User: The target is Z ring-associated protein ZapA from Pseudomonadota: MSNKEILTLKIMTKEISIACPEEDKAGLIVAAEILNSKIASIPDKANALILASLDLAFQSTQQTSGEMVNPDLTHEIANLISHVDQSLQD

The starting antibody Fv, numbered sequentially along each chain, is: VH: QVQLQQSGPGLVKPSQTLSLTCGISGDSITNSNNKWNWLRQSPSRGLEWLGRTYYLFQWLNDYAVSMKSRITINPDTSRNQFSLQLNSVTPEDTAVYYCARIYVAFGPGSILGFDVWGRGTLVTVSS VL: QSVLTQPPSASGTPGQRVTISCSGSSSNIGSRLVNWYQQVPGKPPKLLIYYNSKRPSGVSDRFSGSKSGTSASLAISGLQSEDEADYYCEALEDGYITGVFGGGTKLTVL

This is the structural model for those sequences.
Amino acid sequence: MSNKEILTLKIMTKEISIACPEEDKAGLIVAAEILNSKIASIPDKANALILASLDLAFQSTQQTSGEMVNPDLTHEIANLISHVDQSLQD
Amino acid sequence: QVQLQQSGPGLVKPSQTLSLTCGISGDSITNSNNKWNWLRQSPSRGLEWLGRTYYLFQWLNDYAVSMKSRITINPDTSRNQFSLQLNSVTPEDTAVYYCARIYVAFGPGSILGFDVWGRGTLVTVSS
Amino acid sequence: QSVLTQPPSASGTPGQRVTISCSGSSSNIGSRLVNWYQQVPGKPPKLLIYYNSKRPSGVSDRFSGSKSGTSASLAISGLQSEDEADYYCEALEDGYITGVFGGGTKLTVL
């Protein structure tokens, strides 16, 4: 059994603590910094996550090899878009 | 591969505006994975980040807090280049100025460091 | 007045292992990623290490990076005369993607 450790990440000035296997820590730290880099300069902070999510979704449609589509990824993108729309209606 | 080509005058008088240009080859200035930066280096201040511009569905800028009142960085998409304007210069602004790229992508290849640099332009602020 | 503190100089002889330190705080090295740059005199900086310890393509495995707590370290094994250069650490800073640079370390190969 891999031991889980607590990893504290900073995203949009918020601290998030997650439990993860030791081998995932380095990759999650890099992922958080990539996300922060996409978010940090966006002037509309209320929409910063929306624009970063749109960038991710747009890039996934541009970087996918020709005719190969991953159904799980498509599902995840659709769920993310729906979640963001609900957040905006508050 | 991405390359950066700097140009601009090397001598500027005090109180005038320093203007430099950085040309980009090997990628588009509007590729949202690229962040286009200006830095400078002097014996007294070392390496110093000044600001950047990049495109993410709209043009975005970040400027160092110390520079915000004097600095402007503008893209020129038709020429695939970006500029630095620094107003009201003093001799303390004498430095070698660099343009540099940070590449940030979702997925492999992200570096989050200045991986491509221009060759540098010495700018002397002197009467 | 650099937020990141490096020794101003370091030296070694060919074949030795040299380390260059970079001391910071919890708001940078302690919680964020560290990069290292090599600058040969008269040239722009060149990315040497990113993500604390990764090497870009073309960088010799004689260079290694690590960090512990609020300090980072660059190690150069098998020192060679072409390693004579200035070395800068850079760390990301809380709340932004802007890096802060160390003051630089001039490495002399004796």

Advisor: All structures and binding changes here are computed predictions, with no measurement to confirm them.

User: What does valine in place of VL Tyr51 do?

Advisor: It is predicted to be neutral, so the starting design remains the incumbent. Tyrosine rests against target Val30, which the shorter valine hardly reaches, suggesting that this contact contributes little.

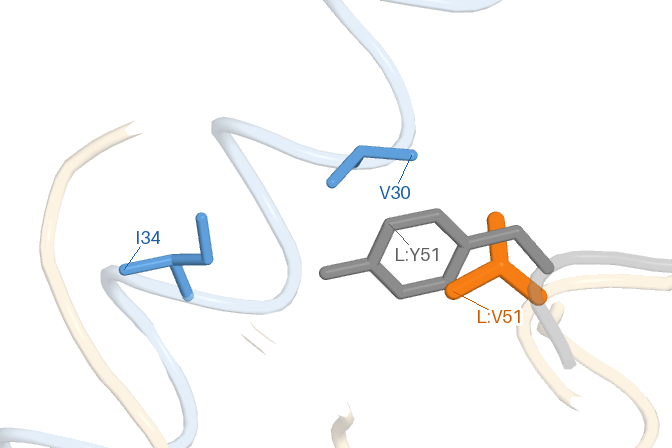
Valine (orange) in place of VL Tyr51 (gray), with target Val30 and Ile34 (blue). Dashes in these pictures mark polar contacts in a single prediction; the text follows the consensus of the predictions, so the two can differ.

User: And tyrosine in place of VH Phe106, with lysine in place of VH Ser110?

Advisor: Predicted affinity falls. Phe106 lies against target Ile34, Lys38, Asp55 and Leu56, and Ser110 against Ile34; the variant has no reliable pose. Added polarity may suit this partly hydrophobic patch poorly, but either substitution could be responsible.

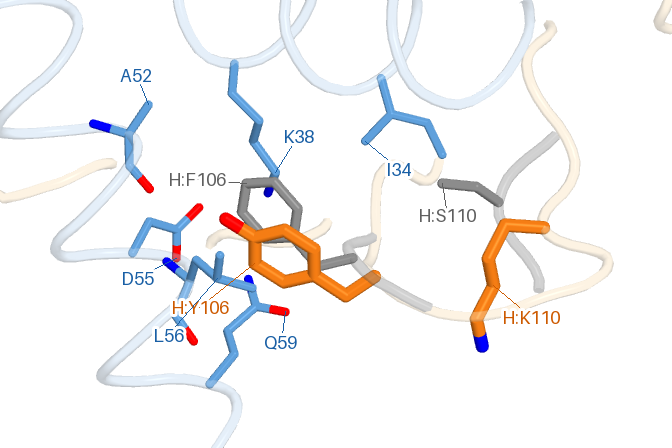
VH Tyr106 and Lys110 overlaid on the earlier pose, with target Ile34, Lys38 and Leu56.

User: What about glutamate in place of VH Asn33?

Advisor: The predicted effect is negative. Asparagine hydrogen-bonds to target Lys38 and Gln59. Glutamate's placement is uncertain, but it may be too long or lack a needed hydrogen-bond donor.

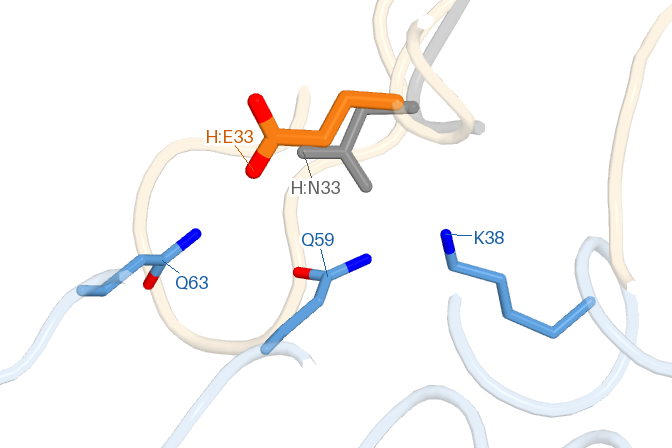
VH Glu33 overlaid on the earlier pose, with target Lys38, Gln59 and Gln63.

User: Glycine in place of VH Ala105?

Advisor: This variant scores below the incumbent. Alanine only grazes target Ile34, and the glycine variant has no dependable pose. Contacts explain little, though glycine may loosen CDR-H3.

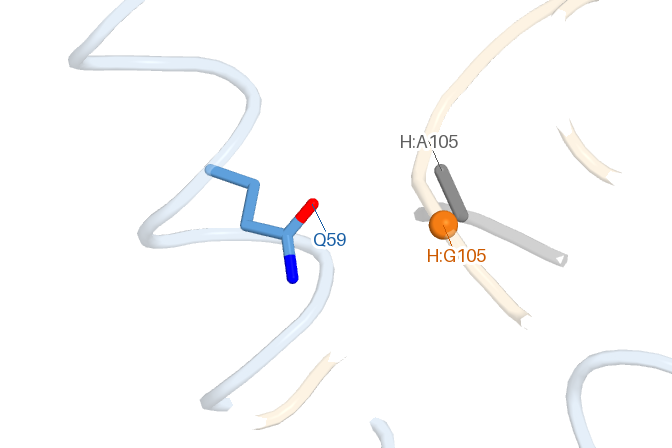
Glycine in place of VH Ala105, with target Gln59.

User: Arginine in place of VH Ser32, plus alanine in place of VH Phe57?

Advisor: The pair is predicted to diminish binding. Serine hydrogen-bonds to target Asp55, while phenylalanine covers target Leu54, Asp55 and Phe58. The new pose is uncertain; arginine's bulk or the missing ring could be the cause.

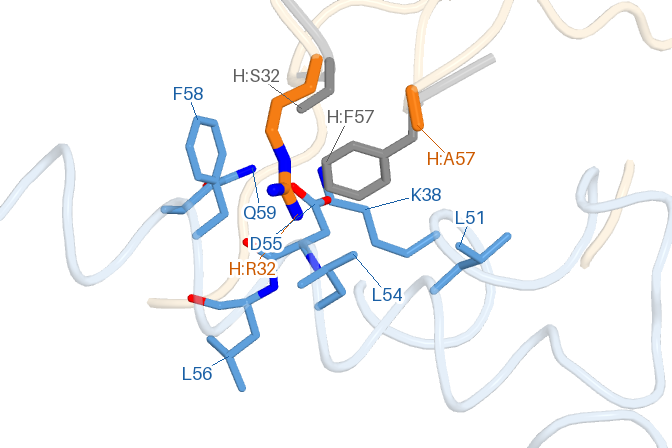
VH Arg32 and Ala57 overlaid on the earlier pose, with target Leu54, Asp55 and Phe58.

User: Glutamate in place of VL Arg32?

Advisor: Predicted affinity is about unchanged, and the incumbent stays. Arginine's salt bridge to target Glu33 disappears, and glutamate merely brushes target Thr8 and Ile29. The pose differs, which may mask the bridge's value.

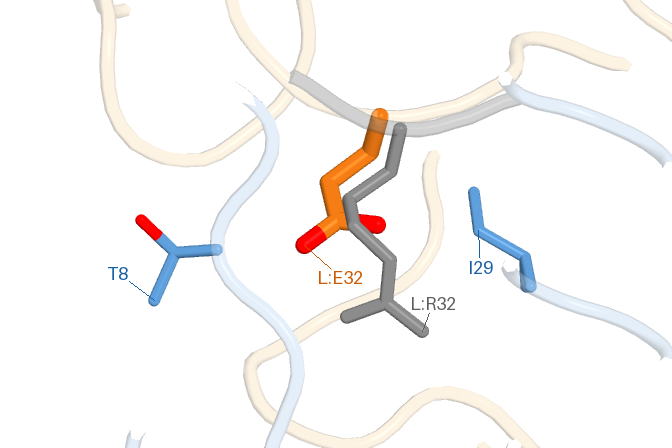
VL Glu32 with target Thr8 and Ile29, the old binder overlaid on the new pose.

User: Tyrosine in place of both VH Lys35 and VH Leu60?

Advisor: Predicted affinity rises sharply, making this variant the incumbent. Lys35 hydrogen-bonds to target Ser37; in a shifted pose, Tyr35 instead lies against target Lys38 and Ser41 and hydrogen-bonds to the latter. Tyr60 keeps leucine's contact with target Pro43 but loses Ser41 and Ile42. VH Asn33 and Val104 also lose hydrogen bonds to target Lys38. Exchanging a positive charge for a ring near that lysine plausibly helps, though neither substitution is isolated.

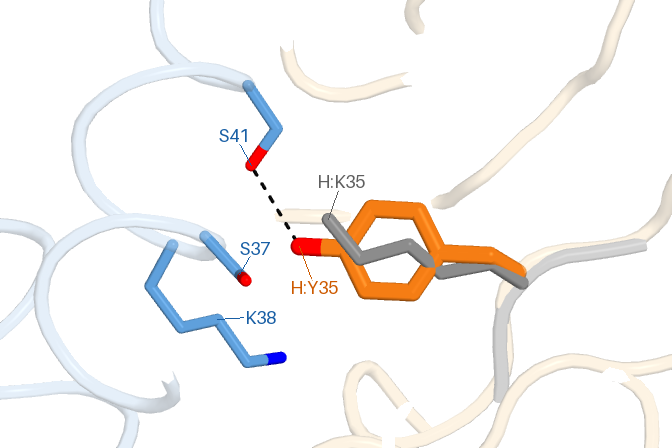
VH Tyr35 with target Ser37, Lys38 and Ser41, the old binder overlaid on the new pose.

User: How does glutamate in place of VH Leu56 fare?

Advisor: It is predicted to be strongly deleterious. Leucine sits against target Ile42 and Asp55. No reliable pose emerges for glutamate, which probably sacrifices hydrophobic contact and repels the aspartate.

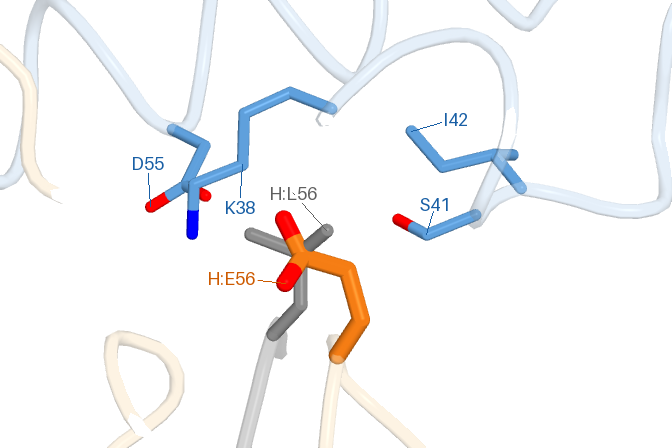
Glutamate in place of VH Leu56, with target Ile42 and Asp55.

User: Phenylalanine in place of VH Tyr54, with leucine in place of VH Phe106?

Advisor: Together they score below the incumbent. Phe54 still touches target Ser41 but loses tyrosine's hydrogen bond to its backbone. As the pose shifts, Leu106 keeps target Leu56 and trades Ile34 for Ser60. Either change could matter.

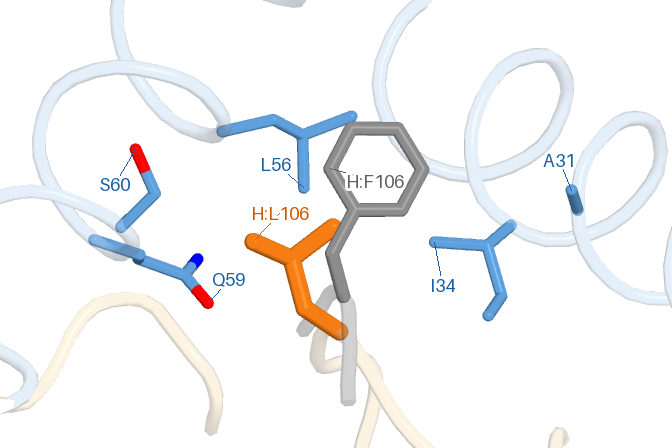
Leucine in place of VH Phe106, with target Ile34, Leu56 and Ser60.

User: And phenylalanine in place of VH Tyr54 alone?

Advisor: The predicted effect is again negative. In a shifted pose, the ring touches target Ser41 and Pro43 without the backbone hydrogen bond. Tyrosine's hydroxyl therefore seems useful, and its loss could explain the preceding result too.

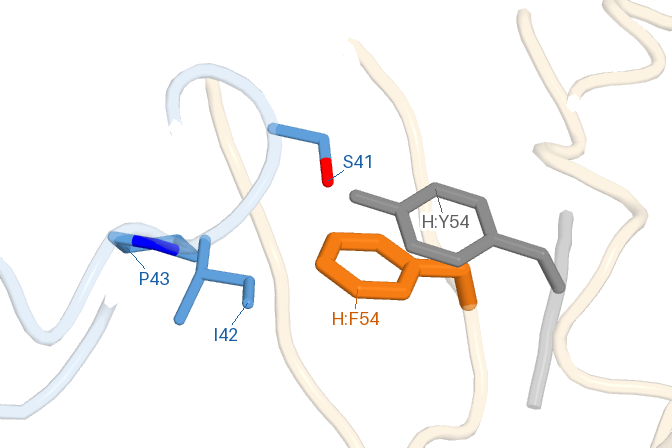
Phenylalanine in place of VH Tyr54, with target Ser41, Ile42 and Pro43.

User: Arginine in place of VH Tyr35, with phenylalanine in place of VH Tyr103?

Advisor: Predicted affinity falls steeply. In the incumbent, Tyr35 engages target Lys38 and Ser41, and Tyr103 hydrogen-bonds to target Gln63. The variant cannot be placed confidently; charge repulsion from Lys38, the lost hydroxyls, or both may be responsible.

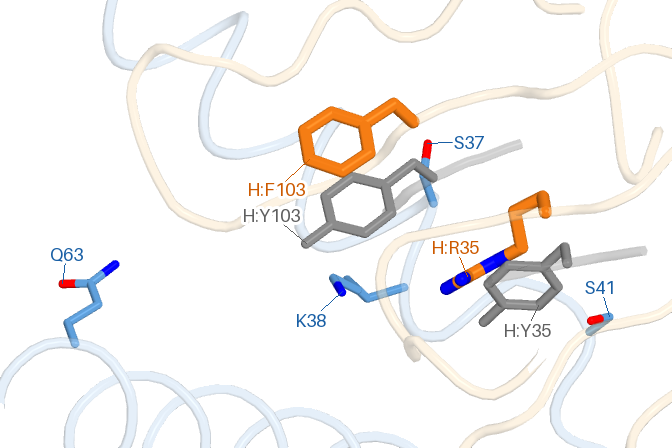
The VH Arg35 and Phe103 substitutions, with target Lys38, Ser41 and Gln63.

User: Leucine in place of VH Tyr60, with aspartate in place of VL Glu93?

Advisor: This is predicted to boost binding, and both substitutions enter the incumbent. The restored leucine touches target Pro43 as tyrosine does, and neither acid at VL 93 steadily contacts the target, so contacts leave the gain unexplained. Tyr60 appears dispensable, which points toward VH Tyr35 for the earlier improvement.

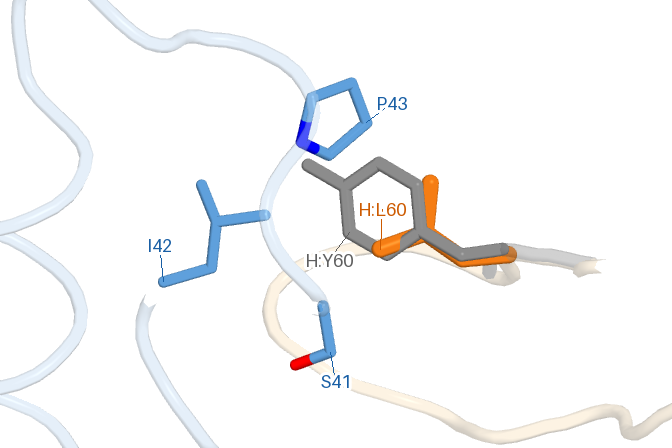
Leucine in place of VH Tyr60, with target Ser41, Ile42 and Pro43.

User: What about arginine in place of VH Tyr54?

Advisor: It is predicted to be deleterious. Tyrosine's hydrogen bond to target Ser41 gives way to bonds with the backbone of target Lys38 and Ala40. The pose shifts, and VH Tyr35 also loses its bond to Ser41. The new bonds apparently do not compensate.

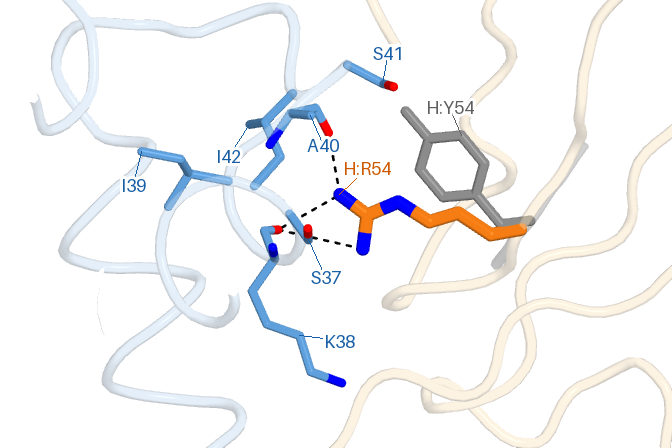
VH Arg54 with target Lys38, Ala40 and Ser41, the old binder overlaid on the new pose.

User: Valine in place of VH Tyr103?

Advisor: The variant scores far below the incumbent. Neither residue holds a steady target contact in this comparison, so direct contacts offer no explanation. The ring may support the shape of CDR-H3.

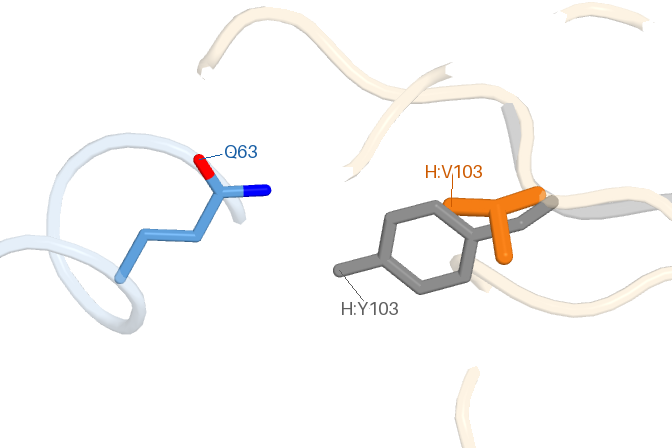
Valine in place of VH Tyr103, with target Gln63.

User: Glutamine in place of VH Leu60?

Advisor: The predicted effect is strongly negative. Leucine leans on target Pro43, whereas glutamine leaves the pose unresolved. A polar amide is probably a poor partner for proline's nonpolar ring.

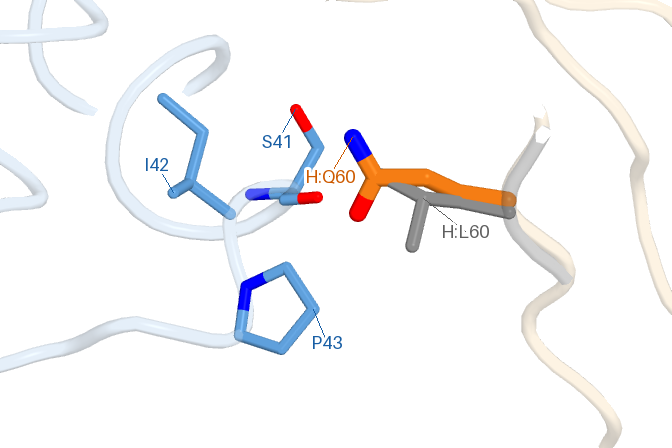
VH Gln60 overlaid on the earlier pose, with target Ser41, Ile42 and Pro43.

User: Glutamate in place of VH Gly107, with serine in place of VL Leu33?

Advisor: These are predicted to diminish binding greatly. Glycine has no lasting target contact, leucine touches target Glu33, and the variant lacks a trustworthy pose. Loop strain or lost packing could contribute.

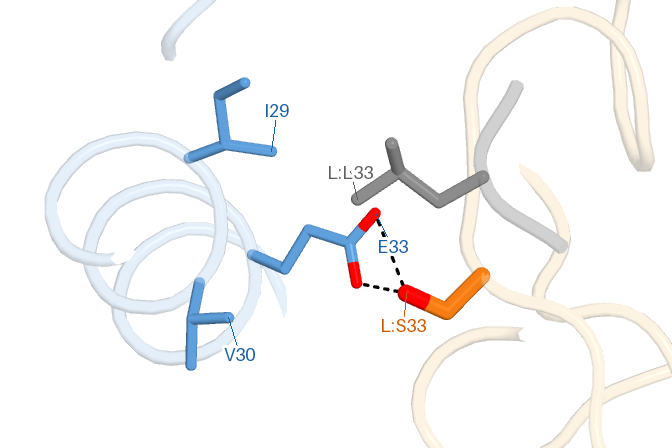
Serine in place of VL Leu33, with target Ile29, Val30 and Glu33.

User: Isoleucine in place of VH Ser32, with lysine in place of VL Ser57?

Advisor: Predicted affinity falls a long way. VH Ser32 hydrogen-bonds to target Asp55 and Gln59, and through its backbone to Lys38; VL Ser57 has no steady target partner. Losing the Ser32 hydroxyl is a plausible cause, but the pose is uncertain and the substitutions are not separated.

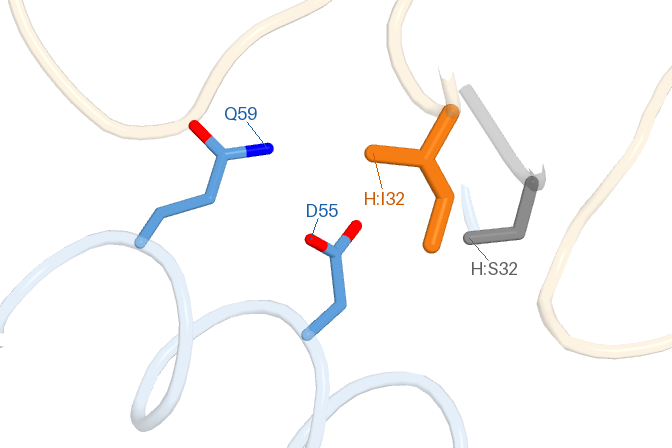
Isoleucine in place of VH Ser32, with target Asp55 and Gln59.

User: Threonine in place of VH Ile111?

Advisor: It is predicted to be beneficial and joins the incumbent. Neither residue consistently touches the target, so contacts do not explain the gain. A smaller, more polar side chain might favor a useful CDR-H3 conformation.

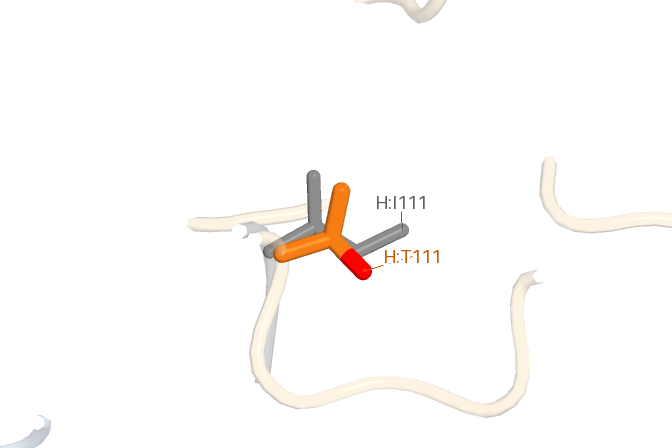
Threonine in place of VH Ile111, with no target residue close enough to draw.

User: Which design is best overall?

Advisor: The incumbent carrying VH Tyr35, VH Thr111 and VL Asp93 scores far above the start, with a confidently predicted interface: VH: QVQLQQSGPGLVKPSQTLSLTCGISGDSITNSNNYWNWLRQSPSRGLEWLGRTYYLFQWLNDYAVSMKSRITINPDTSRNQFSLQLNSVTPEDTAVYYCARIYVAFGPGSTLGFDVWGRGTLVTVSS VL: QSVLTQPPSASGTPGQRVTISCSGSSSNIGSRLVNWYQQVPGKPPKLLIYYNSKRPSGVSDRFSGSKSGTSASLAISGLQSEDEADYYCEALDDGYITGVFGGGTKLTVL

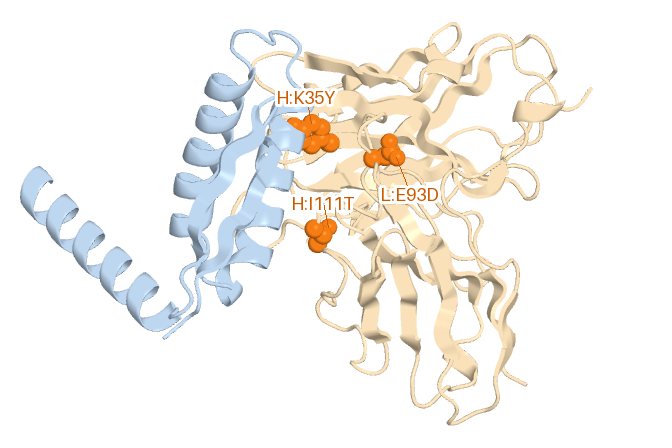
The final complex, target pale blue and binder pale orange, with side chains that differ from the start as orange spheres.

User: What does this target want from a binder?

Advisor: The predictions favor tyrosines at VH 35 and 54, both hydrogen-bonding to target Ser41, and small polar residues at VH 32 and 33 near target Asp55 and Gln59. They favor hydrophobic side chains around these: VH Leu56 on target Ile42, VH Leu60 on target Pro43 and, judging from paired substitutions only, VH Phe57 on target Leu54 and VH Phe106 on target Ile34 and Leu56. VH Tyr103 seems worth keeping despite lacking a steady contact, while VL 32 and 51 appear more tolerant.

The predictions disfavor glutamate at VH 33 or 56, arginine or phenylalanine at VH 54, glutamine at VH 60, valine at VH 103, glycine at VH 105 and, less certainly, positive charge at VH 35.